# Tuning a nanobody against a clostridial CpXC protein

The target is a CpXC domain-containing protein from Clostridia, possibly a single domain of it.

Target sequence: MGLWGKDIARTKYVGQVYVDQLSSVKKEKETLQRIAVRCENCGNNDYYSIYETSRLFRVLNISLVQCDTVYYFSCPECNFGFKLELEEFKVLEQIALINSKYLEGHISKSEFESSLRSM

Starting nanobody, numbered sequentially along the chain: QVQLVESGGGLVQTGDSLRLSCAASGRISSDYTMGWFRQAPGKERELVAAIIWSSDRTYYADFAKGRFTISRDNAKNMLYLRMSSLKPEDTAVYYCAARFSNLFFNSPEAYDYWGQGTQVTVSS

Structure prediction before any mutation:
């Protein structure tokens, strides 16, 4: 943590999840029941960004030790963050990955729709 | 690199007002977000209000809207929280915090620098 060196916070963008995708998954799975479909701070109801934040500290400038990992579901309009449990992150990460593959042209629209349905 | 010291807490009665202060030492860049958090016994630390240091953009928790005001004095490197219409449920230790970024401004885990806290107790 901070006992042997200073923390270095790293934040990694994972991807995005649309509100209609979130709404659909919530109807079928209890895993995401804590997660509001509308931003609790600003009312945004379009999409959310998923982040992974890790705290690292340097031991003698040689190696980094990961101390904490925190996952966030974040509103892109106001930056409000909702801390995710690991199980929630895993589901949202899968959706975000499918979205990224489609947006980057790696899968067809048919593959995209099929992937979302098989979740 | 940033040291934060809170002051201004104490025992007050329901309906009173109180102003908390946070003295910041070290270099505070324009990209820092400063916040007030509170923690009641047995509860998790929660956001009260946040402000982007370079501007007057502010954020408030729902319970604070209309009752609490966050502000800053750049010349003195001071952060303030004016609390009015205080209620017993406002009883908590109040913390000043700082971080470089406004992502997840409401999450205590996102903040890098913390003060020691100042106790606010609101009696019936």
């Amino acid at each position: 943590m901070g006992l042997w060196g200073k923390d270095i916070a790293r934040t990694k963008y994972v991807g995005q999840v649309y509100v209609d995708q979130l709404s659909s998954v919530k109807k079928e799975k209890e895993t995401l029941q804590r997660i509001a479909v509308r931003c609790e701070n600003c009312g945004n109801n379009d999409y959310y960004s998923i982040y992974e934040t890790s705290r690292l500290f340097r031991v003698l400038n040689i190696s980094l030790v990961q101390c904490d990992t925190v996952y966030y579901f974040s509103c892109p309009e106001c930056n409000f963050g909702f801390k995710l449990e690991l199980e929630e992150f895993k589901v949202l990460e899968q959706i975000a990955l499918i979205n990224s593959k489609y947006l980057e042209g790696h899968i067809s629209k048919s593959e995209f729709e099929s992937s979302l349905r098989s979740m | 690199q940033v040291q934060l010291v809170e002051s201004g807490g104490g025992l007050v009665q329901t309906g009173d007002s109180l102003r908390l202060s946070c003295a910041a030492s070290g270099r505070i860049s324009s990209d820092y977000t400063m916040g007030w958090f509170r923690q009641a016994p047995g509860k998790e630390r929660e956001l009260v209000a946040a402000i982007i240091w370079s501007s007057d953009r502010t954020y408030y928790a729902d319970f604070a809207k209309g009752r609490f005001t966050i502000s800053r004095d750049n010349a003195k490197n001071m952060l303030y929280l004016r609390m009015s219409s205080l209620k017993p449920e406002d009883t908590a230790v109040y913390y000043c915090a700082a971080r470089f970024s406004n992502l997840f401004f409401n999450s205590p885990e996102a903040y890098d620098y913390w003060g020691q806290g100042t106790q606010v107790t609101v009696s019936s």

All structures and binding effects here are computed predictions, not measurements.

## I52F/N102T/F105W

What happens when the nanobody gains a phenylalanine in CDR2 and a threonine and tryptophan in CDR3?

Prediction: The design ranks better and becomes the baseline. Binder F105 rested against target N79 and F80. The larger W105 also reaches N41 and hydrogen-bonds to the C78 backbone, which phenylalanine's ring cannot do. T102 keeps asparagine's hydrogen bond to target N79 and adds one through its backbone. Position 52 makes no stable contact either way, so CDR3 probably supplies the gain.

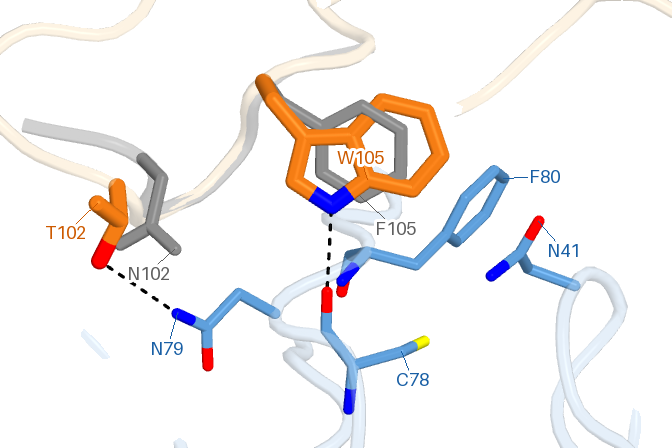
F105W and N102T beside target N41, C78, N79 and F80, with old side chains gray, new ones orange and target residues blue. The close-ups each come from a single predicted structure, whose polar contacts are dashed; the description keeps to bonds found in a majority of the models.

## T33A/F104A

How do alanines in CDR1 and CDR3 affect the baseline?

Prediction: The modelled interface deteriorates. Binder F104 spread across target T11, Y51, T53, Y72, S74 and G81. A104 touches only Y72 and G81, though its backbone bond to N79 survives. The nanobody shifts, binder S107 leaves target Y72, and binder E109 loses its salt bridge to target K83. Position 33 lacks lasting contacts, making the missing ring the likelier cause.

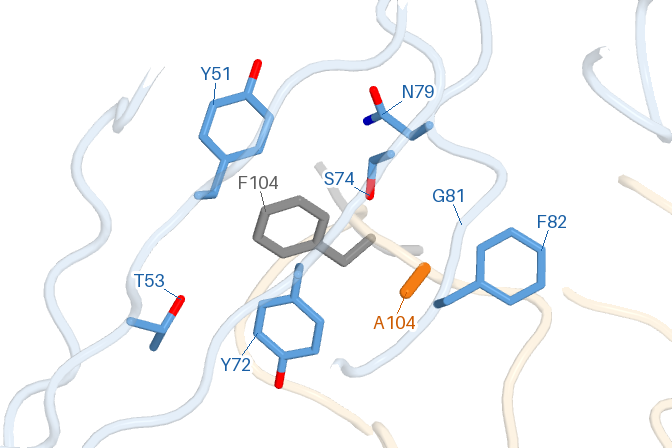
F104A among target Y51, T53, Y72, S74, N79 and G81.

## R57H/T102A/L103N

What follows from histidine in CDR2, with alanine and asparagine side by side in CDR3?

Prediction: This design ranks far worse, with no reliable binding position. In the baseline, T102 hydrogen-bonds to target N79, L103 lies against Y51 and N79, and R57 only grazes E77. Losing both a hydroxyl and a hydrophobic side chain may loosen the loop.

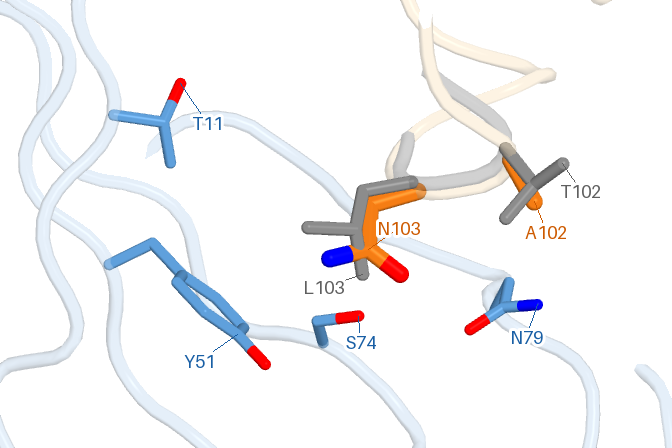
L103N and T102A near target T11, Y51, S74 and N79.

## Y32W/S101N/F104A/S107L

How does F104A fare alongside tryptophan in CDR1 and asparagine and leucine in CDR3?

Prediction: The combination is predicted to strengthen binding and becomes the baseline. Binder S107 touched and hydrogen-bonded to target Y72, whereas L107 covers Y72, G81, F82 and K83. The pose shifts, and binder R99 now hydrogen-bonds to Y72. A104 retains only Y72 and the backbone bond to N79. N101 brushes target T11, and position 32 stays uninvolved. Leucine's hydrophobic packing may compensate for the lost ring, so the effect of F104A appears to depend on context.

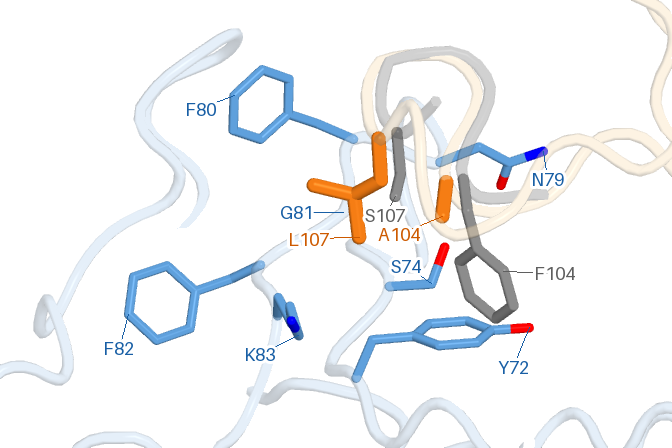
F104A and S107L with target Y72, N79, G81, F82 and K83.

## F100P/W105F/L107I

What do a proline, a smaller aromatic ring and a leucine isomer do in CDR3?

Prediction: Together they are predicted to be harmless, ranking about level with the baseline, which stays. I107 touches the same target residues as leucine, while P100 loses phenylalanine's contact with target A9. F105 gives up target N41 and C78 but gains a backbone bond to N79. In possible compensation, binder Y59 reaches N41 and F80, and binder R57 bonds to the C78 backbone.

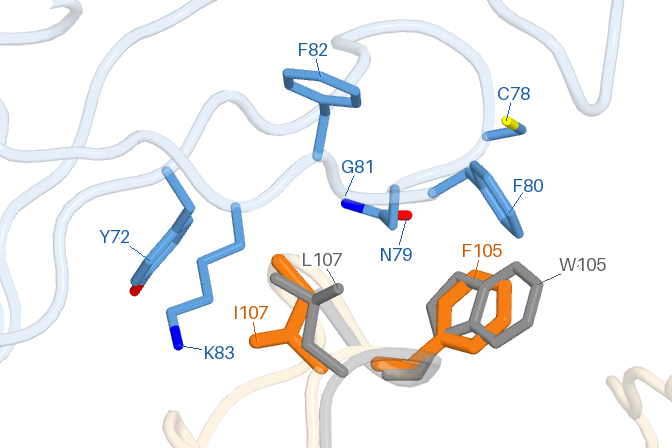
L107I and W105F near target Y72, C78, N79, F80, F82 and K83.

## Y59L/L103I/A104L/E109W

How does the baseline respond to leucine in CDR2 and new hydrophobic side chains along CDR3?

Prediction: The design ranks much worse, and its placement is uncertain. Binder E109 lay against target V70 and formed a salt bridge with K83, a pairing tryptophan cannot make. The mutations also reshape binder 103 and 104, which met target Y51 and Y72, while Y59 only skimmed C78. Their separate effects are unknown.

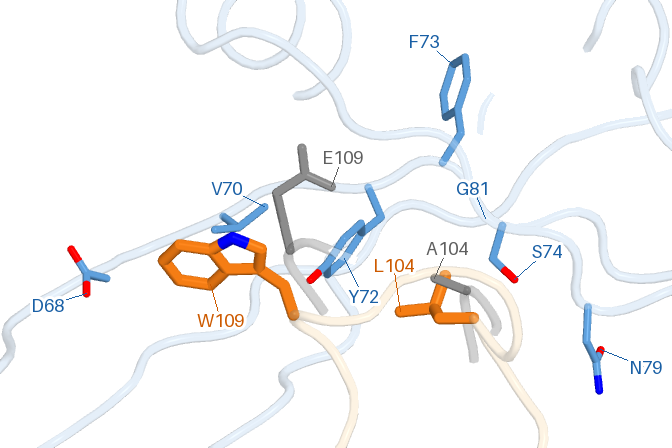
E109W and A104L near target V70, Y72, S74, N79 and G81.

## E109T/D112F

What if two acidic CDR3 residues become neutral?

Prediction: The pair is predicted to weaken binding greatly. Binder E109 and D112 formed salt bridges with target K83 and R55, respectively, and both bridges vanish. T109 still touches V70 and K83, and F112 settles against A9, T53 and R55, bonding to R55 through its backbone. Binder R99 and T102 also lose hydrogen bonds to target Y72 and N79. Extra packing seems a poor substitute for complementary charge here.

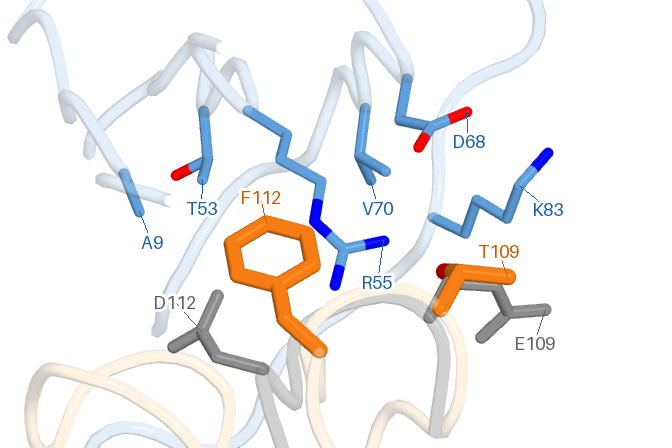
D112F and E109T with target A9, T53, R55, V70 and K83.

## L103F/Y111K/Y113D

How does CDR3 take a new aromatic ring, with charges replacing two tyrosines?

Prediction: These mutations are predicted to be very harmful, leaving no dependable model of the complex. Binder L103 sat against target Y51, the Y111 backbone bonded to R55, and Y113 was only just in reach of K6. Phenylalanine may fit poorly at 103, and the lysine could repel target R55.

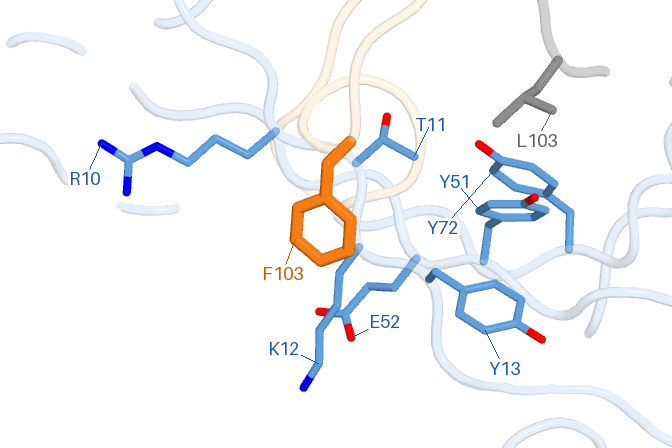
L103F overlaid on the baseline pose, near target T11, Y51 and Y72.

## L103S/D112T/Y113W

What comes of two small hydroxyl side chains and a tryptophan in CDR3?

Prediction: The modelled interface deteriorates sharply. S103 still touches target Y51, but with much less hydrophobic surface than leucine. T112 contacts target A9 and forfeits aspartate's salt bridge to R55. W113 merely skims target G5 and D7, as tyrosine did K6, and binder W105 loses target N41. A new backbone bond from binder A104 to target S74 apparently cannot offset these losses.

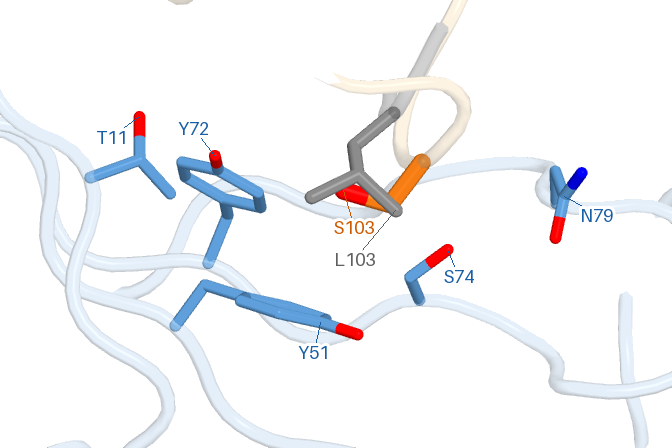
L103S beside target T11, Y51, Y72, S74 and N79.

## R57K/L103Y/N106D/E109V

What happens when an acidic group moves from 109 to 106, with lysine in CDR2 and tyrosine at 103?

Prediction: The design falls far down the ranking and has no trustworthy pose. Binder N106 lay against target F80 and G81 and hydrogen-bonded to the G81 backbone. Aspartate lacks its side-chain hydrogen-bond donor, valine cannot reproduce E109's salt bridge with target K83, and tyrosine adds bulk beside target Y51. Any of these could matter, whereas binder R57 had only marginal contacts.

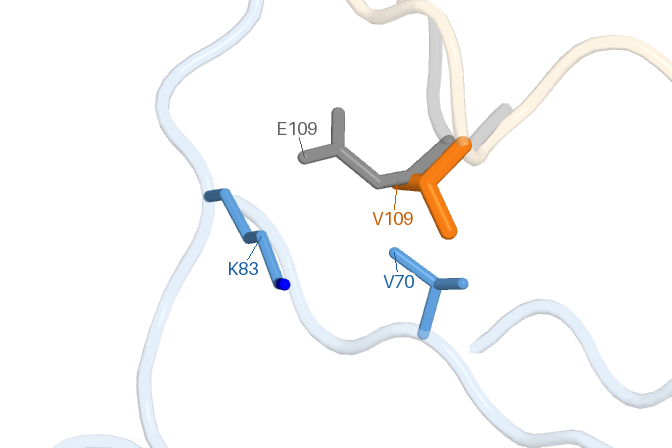
E109V superimposed on the baseline pose, with target V70 and K83.

## T102S/A104N/A110E

How does a more polar CDR3 compare?

Prediction: It ranks far worse. N104 adds contact with target G81 and a hydrogen bond to S74. E110 bonds to target Y72, where the A110 backbone had bonded to R55. However, the nanobody shifts, binder R99 loses Y72, binder L107 leaves target K83, and S102 lacks threonine's backbone bond to target N79. The new bonds may come at the expense of the loop's overall fit.

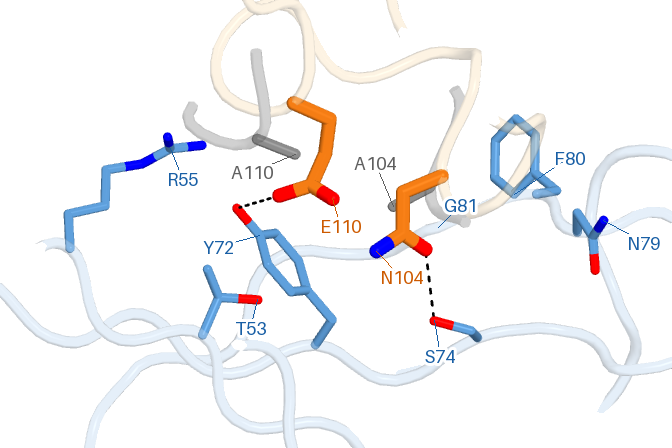
A104N and A110E near target R55, Y72, S74, N79 and G81.

## F52V/W105V/L107S/D112K

What results from smaller side chains in CDR2 and CDR3, plus a charge reversal?

Prediction: Binding is predicted to weaken drastically, and no clear arrangement emerges. Valine is much smaller than the W105 ring that covered target N41, N79 and F80, and serine strips away L107's hydrophobic bulk. Lysine replaces the acidic partner of target R55 with a like charge. Binder F52 hardly reached target N79, so the CDR3 mutations are the likelier causes.

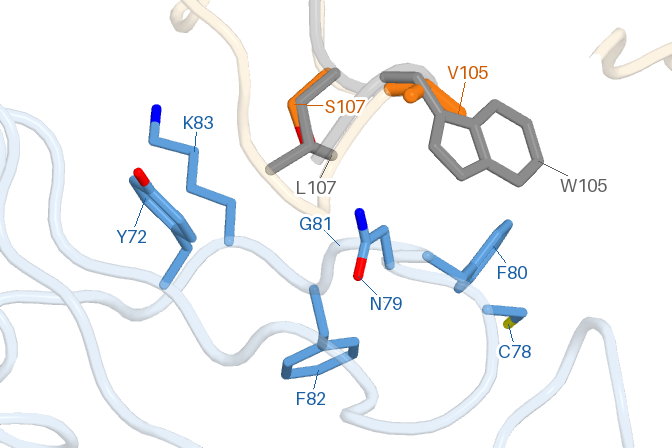
L107S and W105V placed on the baseline pose, near target Y72, N79, F80, F82 and K83.

## Y59I/R99Y/W105H

How does isoleucine in CDR2 combine with tyrosine and histidine in CDR3?

Prediction: The combination ranks far below the baseline. H105 keeps tryptophan's bond to the target C78 backbone and its contacts with N79 and F80, but misses N41. Y99 loses arginine's hydrogen bond to target Y72, I59 loses a faint contact with C78, and the binder A110 backbone releases target R55. These modest changes do not readily explain so large a drop.

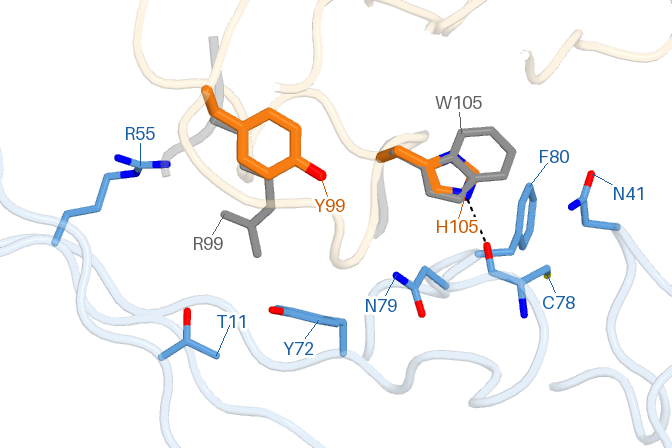
W105H and R99Y with target N41, R55, Y72, C78, N79 and F80.

## Y59M/R99K

What about methionine at 59 in CDR2 and lysine at 99 in CDR3?

Prediction: The modelled interface improves, and both mutations enter the baseline. Neither new residue holds a lasting target contact. K99 gives up arginine's bond to target Y72 but also its close approach to the positively charged R55. Binder L103 now touches target S74, and the A104 backbone hydrogen-bonds to it. Reduced repulsion may help, but cannot be the whole story, since the R99Y design also removed it.

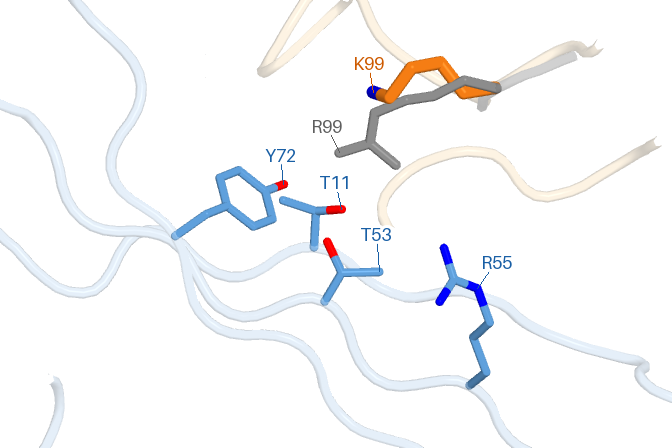
R99K near target T11, T53, R55 and Y72.

## L103Y/E109H/Y111H/D112Y

What do tyrosines and histidines along CDR3 bring?

Prediction: The set is predicted to be severely harmful, and the nanobody cannot be placed reliably. It removes the acids that paired with target K83 and R55 and enlarges L103, which fitted against target Y51 and S74. Binder Y111 had only grazed R55. Lost charge pairing and crowding are both plausible explanations.

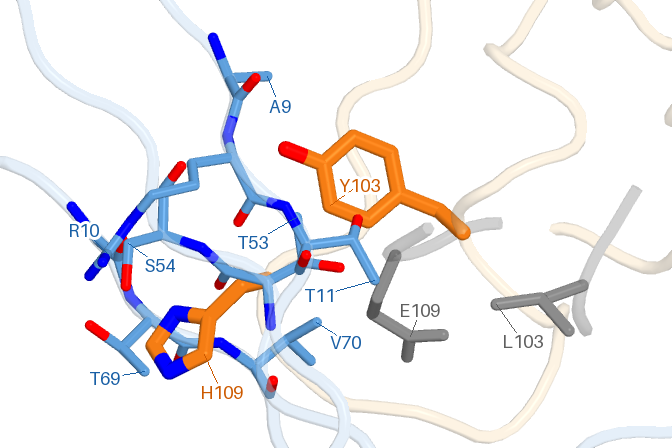
L103Y and E109H overlaid on the baseline pose, near target A9, T11, T53 and V70.

## What this target wants from a binder

The best design carries Y32W/I52F/Y59M/R99K/S101N/N102T/F104A/W105 in place of F105, together with S107L. It ranks far better than the start, and its interface is confidently modelled.

Final nanobody: QVQLVESGGGLVQTGDSLRLSCAASGRISSDWTMGWFRQAPGKERELVAAIFWSSDRTMYADFAKGRFTISRDNAKNMLYLRMSSLKPEDTAVYYCAAKFNTLAWNLPEAYDYWGQGTQVTVSS

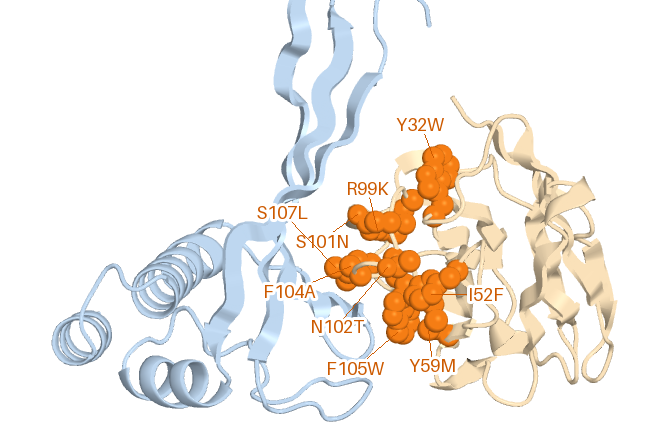
The final complex, with the target pale blue, the nanobody pale orange and side chains that differ from the start as orange spheres.

The predictions favor a CDR3 that lies along the target's N79–K83 strand. Binder T102 and the A104 backbone hydrogen-bond to N79, and N106 bonds to the G81 backbone. A large aromatic at binder 105 covers target N79 and F80, while leucine or isoleucine at 107 covers Y72 and G81 through K83. Alanine suits 104 in the designs with that hydrophobic neighbor. Binder F100 and N101 add contacts with target A9 and T11.

They also favor leucine at binder 103, against target Y51, and acidic side chains at 109 and 112, facing target K83 and R55. Every design replacing any of these ranks far worse, though always with other mutations present. The models argue against shrinking 105 to valine or histidine, and against trading those salt bridges for extra packing.